Mutating a nanobody against toxin ParE3

The target is toxin ParE3 from Hyphomicrobiales: MAAQLFFTEAAQADLDQLFAWIAARAGEERARAYVGRIERACHGLLPFPQPVTARDDVRPGLRIVGFERRVSIAFTVRGGDVIVLRILYAGRNLGGAFGPEA

The starting nanobody, numbered sequentially along its chain: QVQLQESGGGLVQAGGSLRLSCAASAALSRFYVVGWYRQAPGKERAAAAAALDDGSTKAADSVKGRFTISRDNAKNTVYLQMNSLKPEDTAVYYCAATGGGRTGKYYWGQGTQVTVSS

This is the structural model for those sequences.
């Protein structure tokens, strides 16, 4: 019944690493703003997660949506919940993110 | 704790209109997403329309052009204007809101019944 948004440990680490990378180059204010916009985009998936790219070829149930052309939000839907699996910056390879030992 | 209270449901003939209201106990600006979900008999709850905090809106394909979501920040109220209603729009309609962080729980209202007769 409840639709909820979850971030896996890997997705949380991805966001923390992106925050740190941006903060080191452009300051904490800009890093917080950018990461915050990614978090808002993830919340926006809850009502309508369906109109995105399905990548079942990479992992069953995997869905990908782009954010500002430089970020891919990798997620899955289970029982109406949205589970953010990874936040992939600068076109990182999905195979590397979701390989056999991912 | 945020409380959401729906009103405006009822019985209406096909082709008619209803306006649902959702009063929030906290400022609407706190929420990244506010929206209306509906649950028809025997079906899972699904989103009908949503408004994001950047002013953009989304709607299910089945209601696009007929349903309009809006918010009045001064009244802490979210509205769903439902036009050209069809019998398949019959459902309990729930107001929902989510805000902040990496644990995106929805706050849910109790639901208001909308029944569209043919």
């Amino acid at each position: 019944m409840a639709a909820q948004l979850f971030f896996t440990e890997a997705a949380q680490a991805d966001l923390d690493q992106l925050f740190a990378w941006i903060a080191a180059r452009a300051g904490e204010e800009r890093a917080r703003a950018y990461v915050g916009r990614i978090e808002r985009a993830c919340h926006g998936l809850l009502p309508f997660p369906q109109p995105v790219t399905a990548r079942d070829d990479v992992r069953p149930g995997l869905r990908i949506v782009g954010f500002e052309r430089r970020v891919s939000i990798a997620f899955t839907v289970r029982g109406g919940d949205v589970i953010v699996l990874r936040i992939l910056y600068a076109g990182r390879n999905l195979g590397g993110a979701f390989g056999p030992e991912a | 704790q945020v409380q959401l209270q729906e009103s405006g449901g009822g019985l209406v003939q096909a082709g008619g209109s209803l306006r649902l209201s959702c009063a929030a106990s906290a400022a609407l600006s706190r929420f990244y997403v506010v929206g209306w979900y509906r649950q028809a008999p025997g079906k899972e709850r699904a989103a009908a329309a949503a408004a994001l905090d950047d002013g953009s809106t989304k709607a299910a394909d089945s209601v696009k052009g007929r349903f309009t979501i809006s918010r009045d920040n001064a009244k802490n109220t979210v509205y769903l204007q439902m036009n050209s209603l069809k019998p398949e729009d019959t459902a309990v309609y729930y107001c929902a809101a989510t805000g902040g962080g990496r644990t995106g729980k929805y706050y849910w209202g109790q639901g208001t019944q909308v029944t569209v007769s043919s």

All structures and binding outcomes here come from prediction, not measurement.

The variant with K to F at position 58 is predicted to bind the target worse than the starting design. The binder's K58, in CDR2, rests against target F48. Pairing two aromatic rings is chemically plausible, but the variant has no reliable docking arrangement, so contacts cannot explain the loss. The starting design remains the running best.

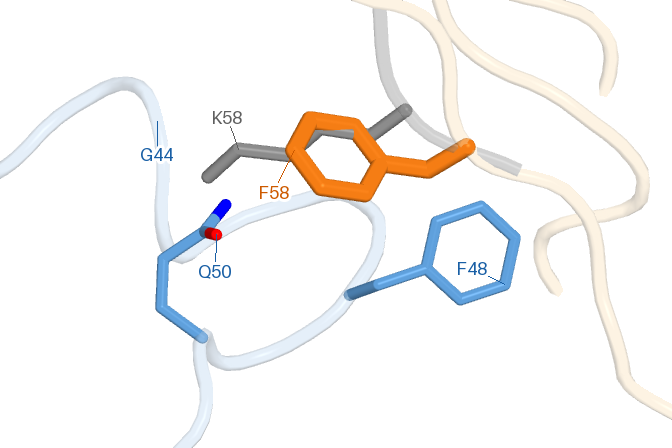
K to F at position 58, with the old side chain in gray, the new one in orange, and target G44, F48 and Q50 in blue. Each close-up shows one of several predicted models, with close polar atoms joined by dashes; only those that persist from model to model count as bonds in the text.

For D to R at position 53 plus G to V at position 101, predicted affinity is lower than the running best's. In CDR2, D53 forms a salt bridge with target R40, while in CDR3 the G101 backbone hydrogen-bonds to target H43. The variant cannot be placed with confidence. Charge repulsion or a crowded loop could be responsible, and neither mutation is kept.

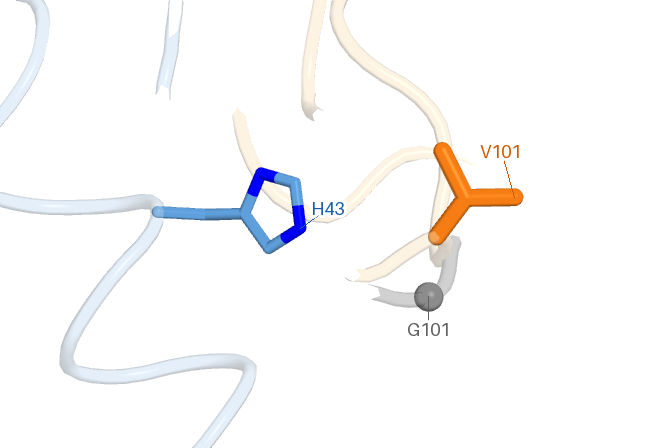
G to V at position 101, with target H43.

Introduce D to L at position 53 and you get no real shift in predicted binding. Leucine gives up the salt bridge but packs against target R40, and binder Y32 picks up target E39. Packing seems able to stand in for the charge pair here. The running best is unchanged.

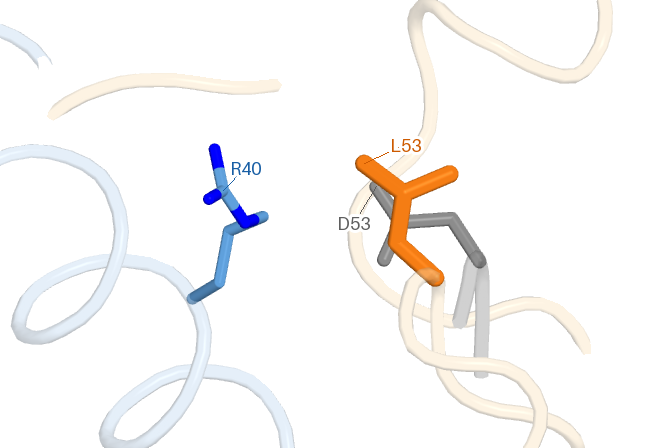
D to L at position 53, with target R40.

Relative to the running best, V to M at position 33 with A to I at position 59 makes the modelled interaction weaker. V33 in CDR1 sits against target H43 and P47, and A59 in CDR2 only grazes target F48. Both replacements are larger, so crowding is possible, but the new complex is too uncertain to show it.

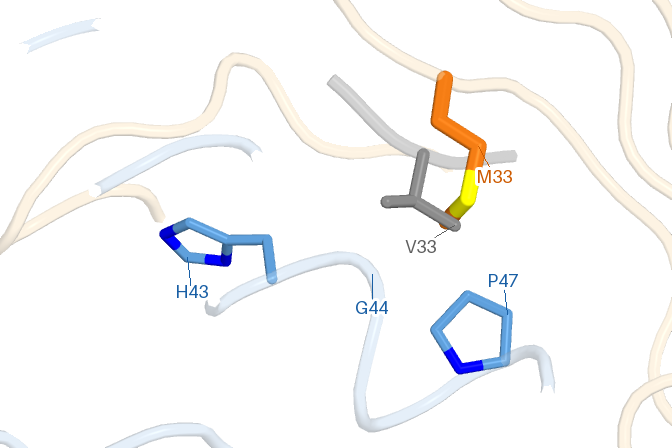
V to M at position 33, with target H43, G44 and P47.

The variant with Y to Q at position 32 and R to Y at position 102 is expected to bind worse. Y32 in CDR1 lies against target R40 and H43. R102 in CDR3 packs against target F7 and L15, bonds to the target's Q12 backbone, and forms salt bridges with its D16 and E39. No dependable pose emerges. Losing those bridges is a likely cost, although this pair does not isolate it.

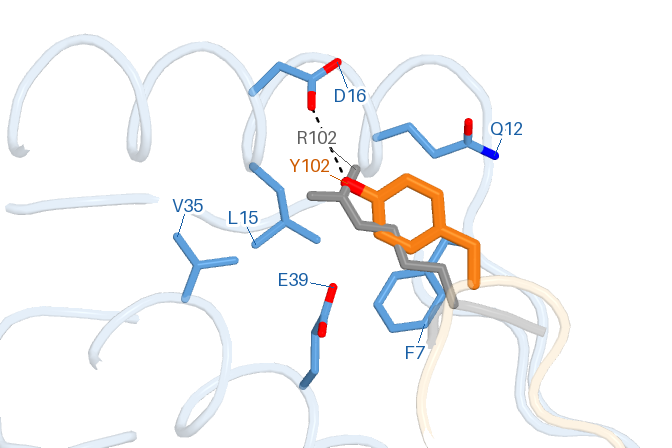
R to Y at position 102, with target F7, Q12, L15, D16 and E39.

With D to F at position 53 and Y to L at position 106, predicted affinity is higher. Binder F53 trades the salt bridge for packing against target R40, whose flat, charged end generally suits an aromatic ring. In CDR3, L106 only brushes target A3 and L46, where tyrosine packed. Binder Y32 also gains target E39, and the binder's G99 backbone bonds to target H43. The credit cannot be divided, and both mutations enter the running best.

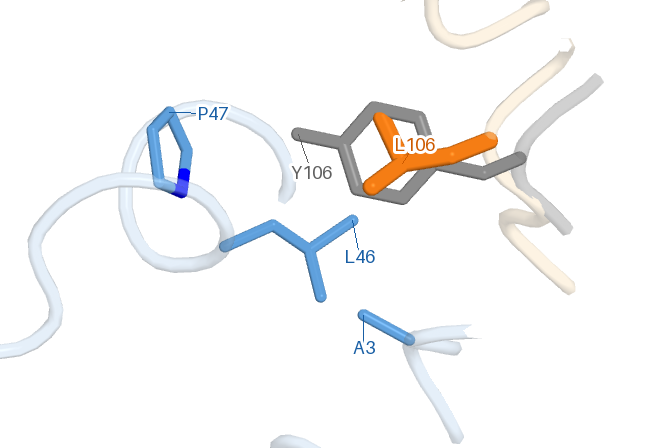
Y to L at position 106, with target A3, L46 and P47.

Introduce F to Y at position 53 and computed binding stays about the same. Either ring lies against target R40, so the hydroxyl appears to add little. The binder's framework residue A60 loses contact with target F48. F53 stays.

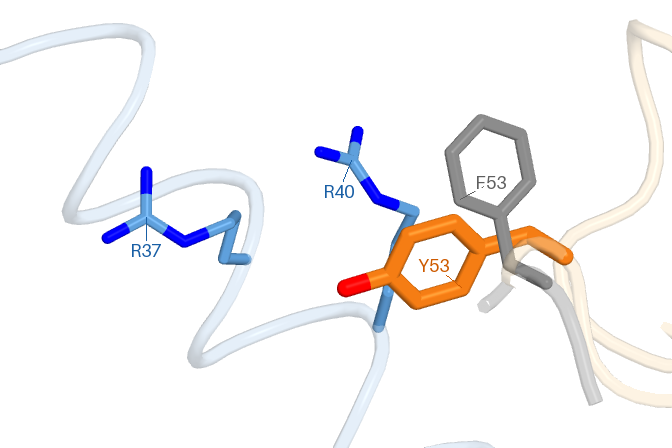
F to Y at position 53, with target R37 and R40.

Relative to the running best, R to D at position 102 weakens the predicted interaction. Arginine reaches target F7 and L15 and pairs with the acidic D16 and E39 on the target's helices. Aspartate, short and negative, holds no lasting contact. The backbone bonds from binder G99 and G101 to target H43 also disappear, suggesting that arginine anchors the surrounding loop.

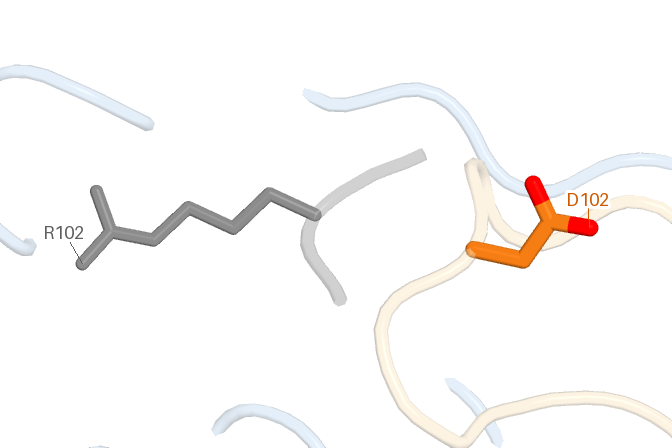
R to D at position 102, with the old binder laid onto the new pose and no target residue near enough to draw.

The variant with R to S at position 102 is predicted to bind worse. Serine retains none of arginine's contacts, and binder T98, G99 and G101 all lose their hydrogen bonds to target H43. Since a neutral residue also falls short, the problem is probably the missing reach and positive charge, beyond any repulsion of aspartate. R102 stays.

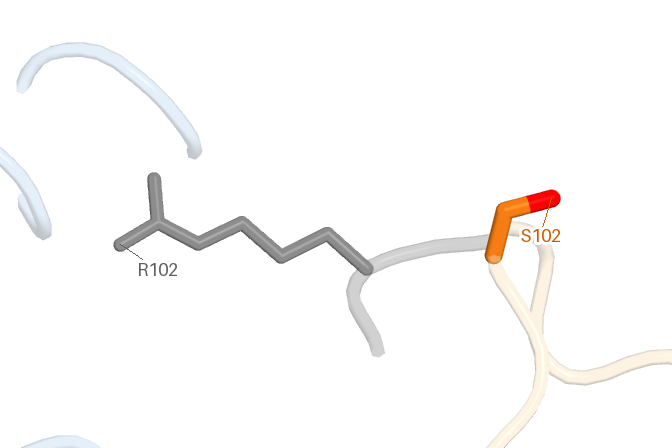
R to S at position 102, with the old binder overlaid on the new pose and no target residue in drawing range.

For K to S at position 58 plus A to P at position 59, expected affinity is lower. These CDR2 neighbors originally face target F48, with lysine packing and alanine barely in reach. The variant's placement is uncertain. Serine may be too short to replace lysine, or proline may distort the backbone.

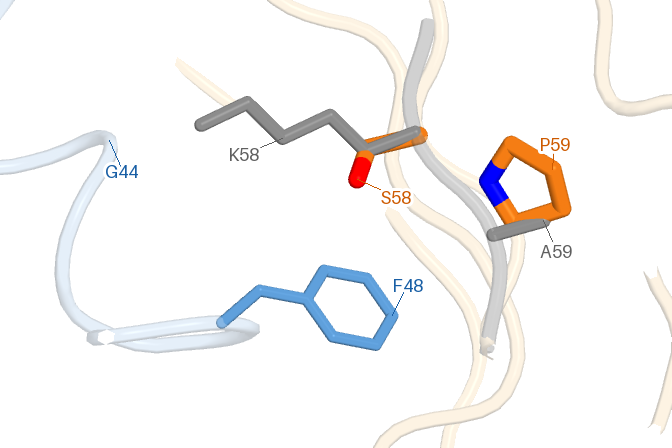
K to S at position 58 and A to P at position 59, laid onto the earlier design's pose, with target G44 and F48.

Introduce G to W at position 99 and you get an improvement in predicted binding. The contacts do not explain it. This CDR3 position loses its backbone bond to target H43, which tryptophan only skims, while binder Y32 and A60 let go of target E39 and F48, respectively. W99 is carried forward.

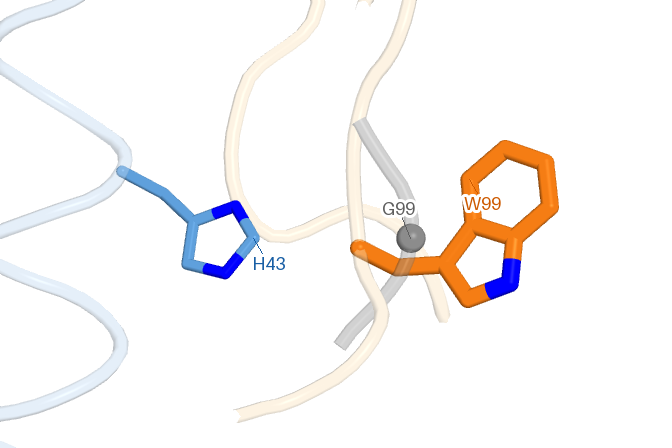
G to W at position 99, with target H43.

Relative to the running best, T to S at position 98 makes the modelled interaction stronger. This CDR3 residue keeps its hydrogen bond to target H43 but sheds threonine's packing against target H43 and L46. Binder V33 and L52 now reach target G44, and binder F53 reaches target A41. Removing a methyl group may let the binder settle closer to the helix. S98 is kept.

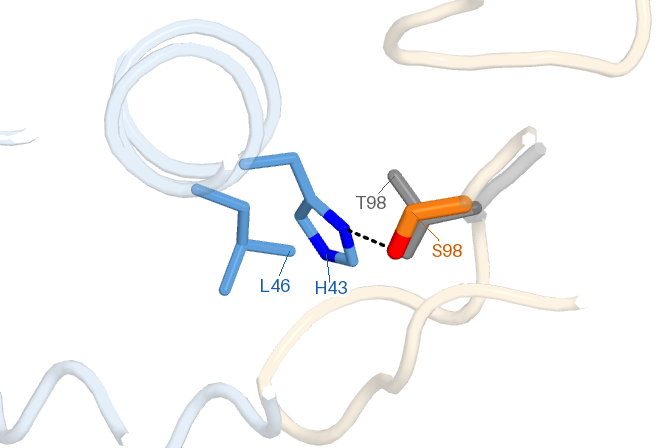
T to S at position 98, with target H43 and L46.

The variant with G to S at position 101 and L to M at position 106 is expected to bind worse. Both positions keep their backbone bonds, to target H43 and A3 respectively, and methionine adds target P47. However, binder V33 loses target G44 and binder F53 loses target A41. That looser fit along the helix may outweigh the added contact.

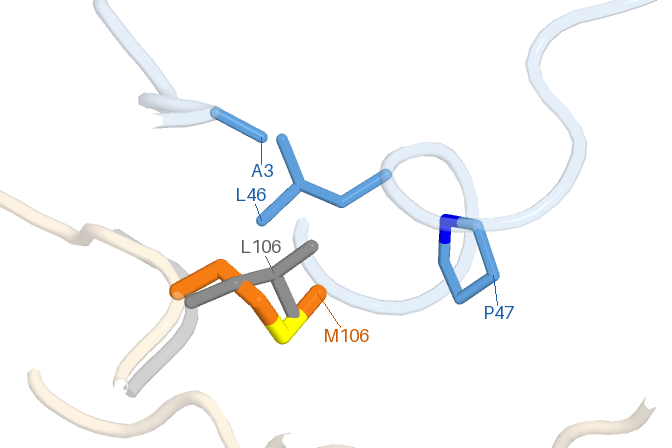
L to M at position 106, with target A3, L46 and P47.

With Y to D at position 32, predicted affinity is higher than the running best's. Aspartate preserves the packing against target R40 and H43 and adds a salt bridge to that arginine. The backbones of binder S29 and F31 now bond to it too, and binder R102 gains packing against target Q12. A short acid seems to gather CDR1 around the positive charge. D32 joins the running best.

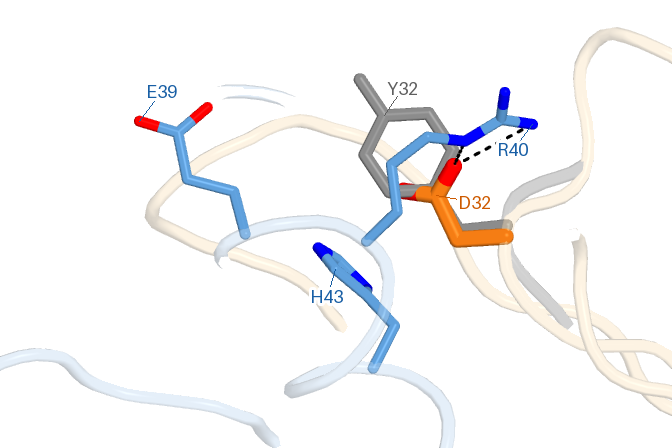
Y to D at position 32, with target E39, R40 and H43.

Introduce K to D at position 105 and you get a decline in computed binding. Both CDR3 side chains lie against Q4 on the target's strand. Aspartate even adds a hydrogen bond to it, and binder A60 regains target F48, so the contacts leave this loss unexplained. K105 stays.

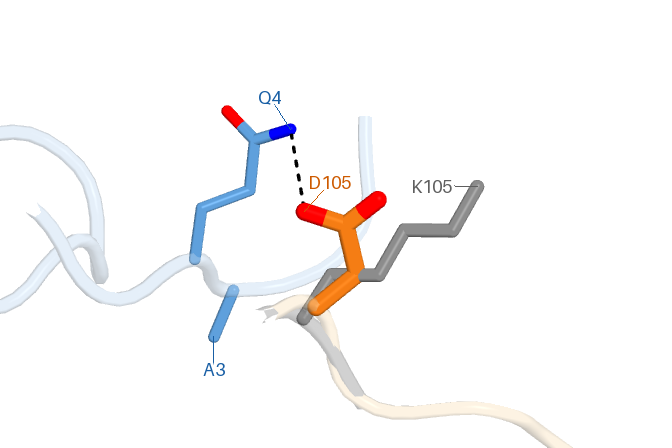
K to D at position 105, with target A3 and Q4.

Relative to the running best, G to T at position 104 makes the predicted interaction far weaker. The backbone pairing between CDR3 and target L5 survives, and threonine adds packing against target L5 and H43. Binder T103 also meets target F6, and binder D32 bonds to target H43. These gains do not account for the drop. A branched side chain may strain a backbone shape that glycine adopts easily.

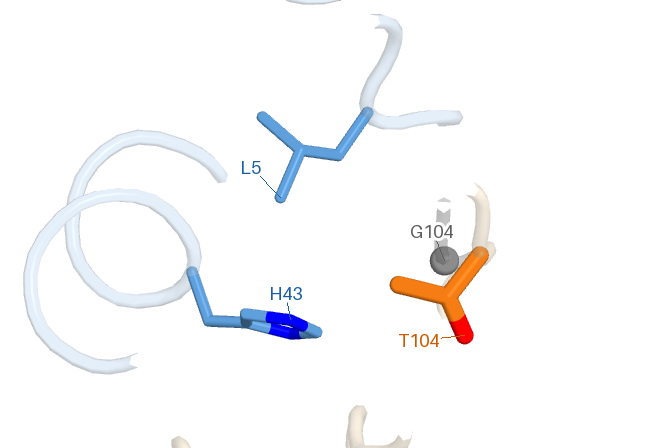
G to T at position 104, with target L5 and H43.

The variant with D to Y at position 32 and V to I at position 33 is predicted to bind far worse. Target R40 loses the salt bridge and its bonds to the binder's S29 and F31 backbones. Isoleucine still meets target H43 and P47, but neither it nor binder L52 packs against target G44. Undoing the favorable aspartate probably explains part of the loss, while isoleucine's share is unknown.

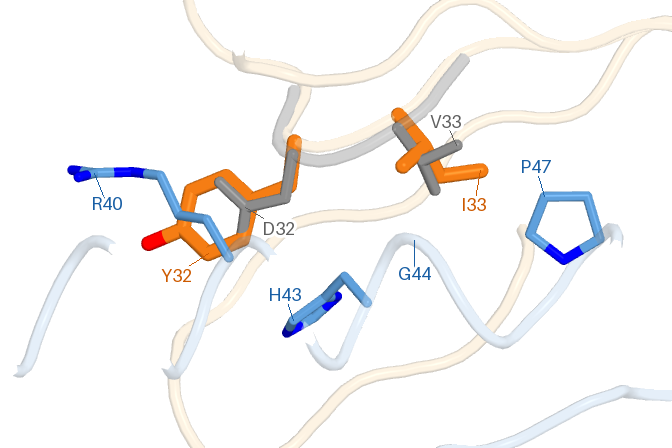
D to Y at position 32 and V to I at position 33, with target R40, H43, G44 and P47.

For S to A at position 98, modelled affinity is lower. Without a hydroxyl, alanine cannot make serine's hydrogen bond to target H43 and has only glancing contact with target H43 and L46. Binder D32 bonds to the histidine instead, and binder R102 loses packing against target Q12. Taken with the threonine result, this suggests that position 98 wants a hydroxyl with minimal bulk.

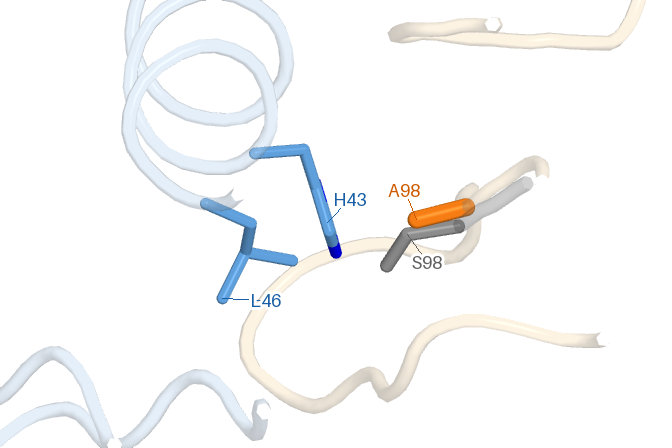
S to A at position 98, with target H43 and L46.

Introduce F to H at position 31 with G to P at position 101 and you get a large decline in predicted binding. In CDR1, H31 has no stable target contact, and the backbone bonds from binder positions 29 and 31 to target R40 are gone. Binder P101 keeps the backbone bond to target H43 but may restrict CDR3. Either mutation could be responsible, and neither is kept.

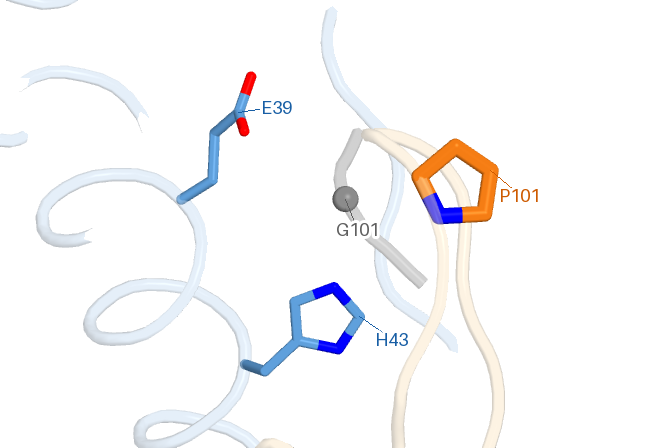
G to P at position 101, with target E39 and H43.

The best design overall carries D32, F53, S98, W99 and L106. It is predicted to bind far better than the start, with a confidently modelled interface.

Its sequence is: QVQLQESGGGLVQAGGSLRLSCAASAALSRFDVVGWYRQAPGKERAAAAAALFDGSTKAADSVKGRFTISRDNAKNTVYLQMNSLKPEDTAVYYCAASWGGRTGKLYWGQGTQVTVSS

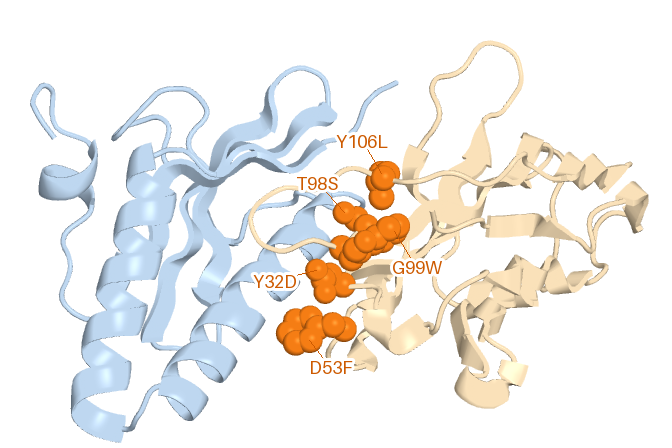
The whole final complex, with the target in pale blue, the binder in pale orange, and side chains that differ from the start as orange spheres.

The predictions favor a binder that fits closely along the target helix bearing R40, H43 and G44. On the binder, that means a short acid at position 32 and an aromatic F or Y at 53 around target R40, plus a small hydroxyl at 98 for target H43. Position 102 needs the length and charge of arginine to reach target D16 and E39. Tryptophan at 99 and lysine at 105 are also favored, for reasons the contacts do not reveal. At the edges, binder G104 and L106 pair with the target's backbone at L5 and A3, while binder V33, A47, A50 and K58 cover the target's loop at P47 and F48.

The predictions argue against a short or acidic residue at binder position 102, threonine in place of glycine at 104, an acid at 105, and losing the hydroxyl at 98. Enlarging binder V33 or replacing its F31, K58, A59 or G101 also looks risky, although that evidence comes mostly from paired mutations. Extra contacts alone are a poor guide to predicted affinity against this target.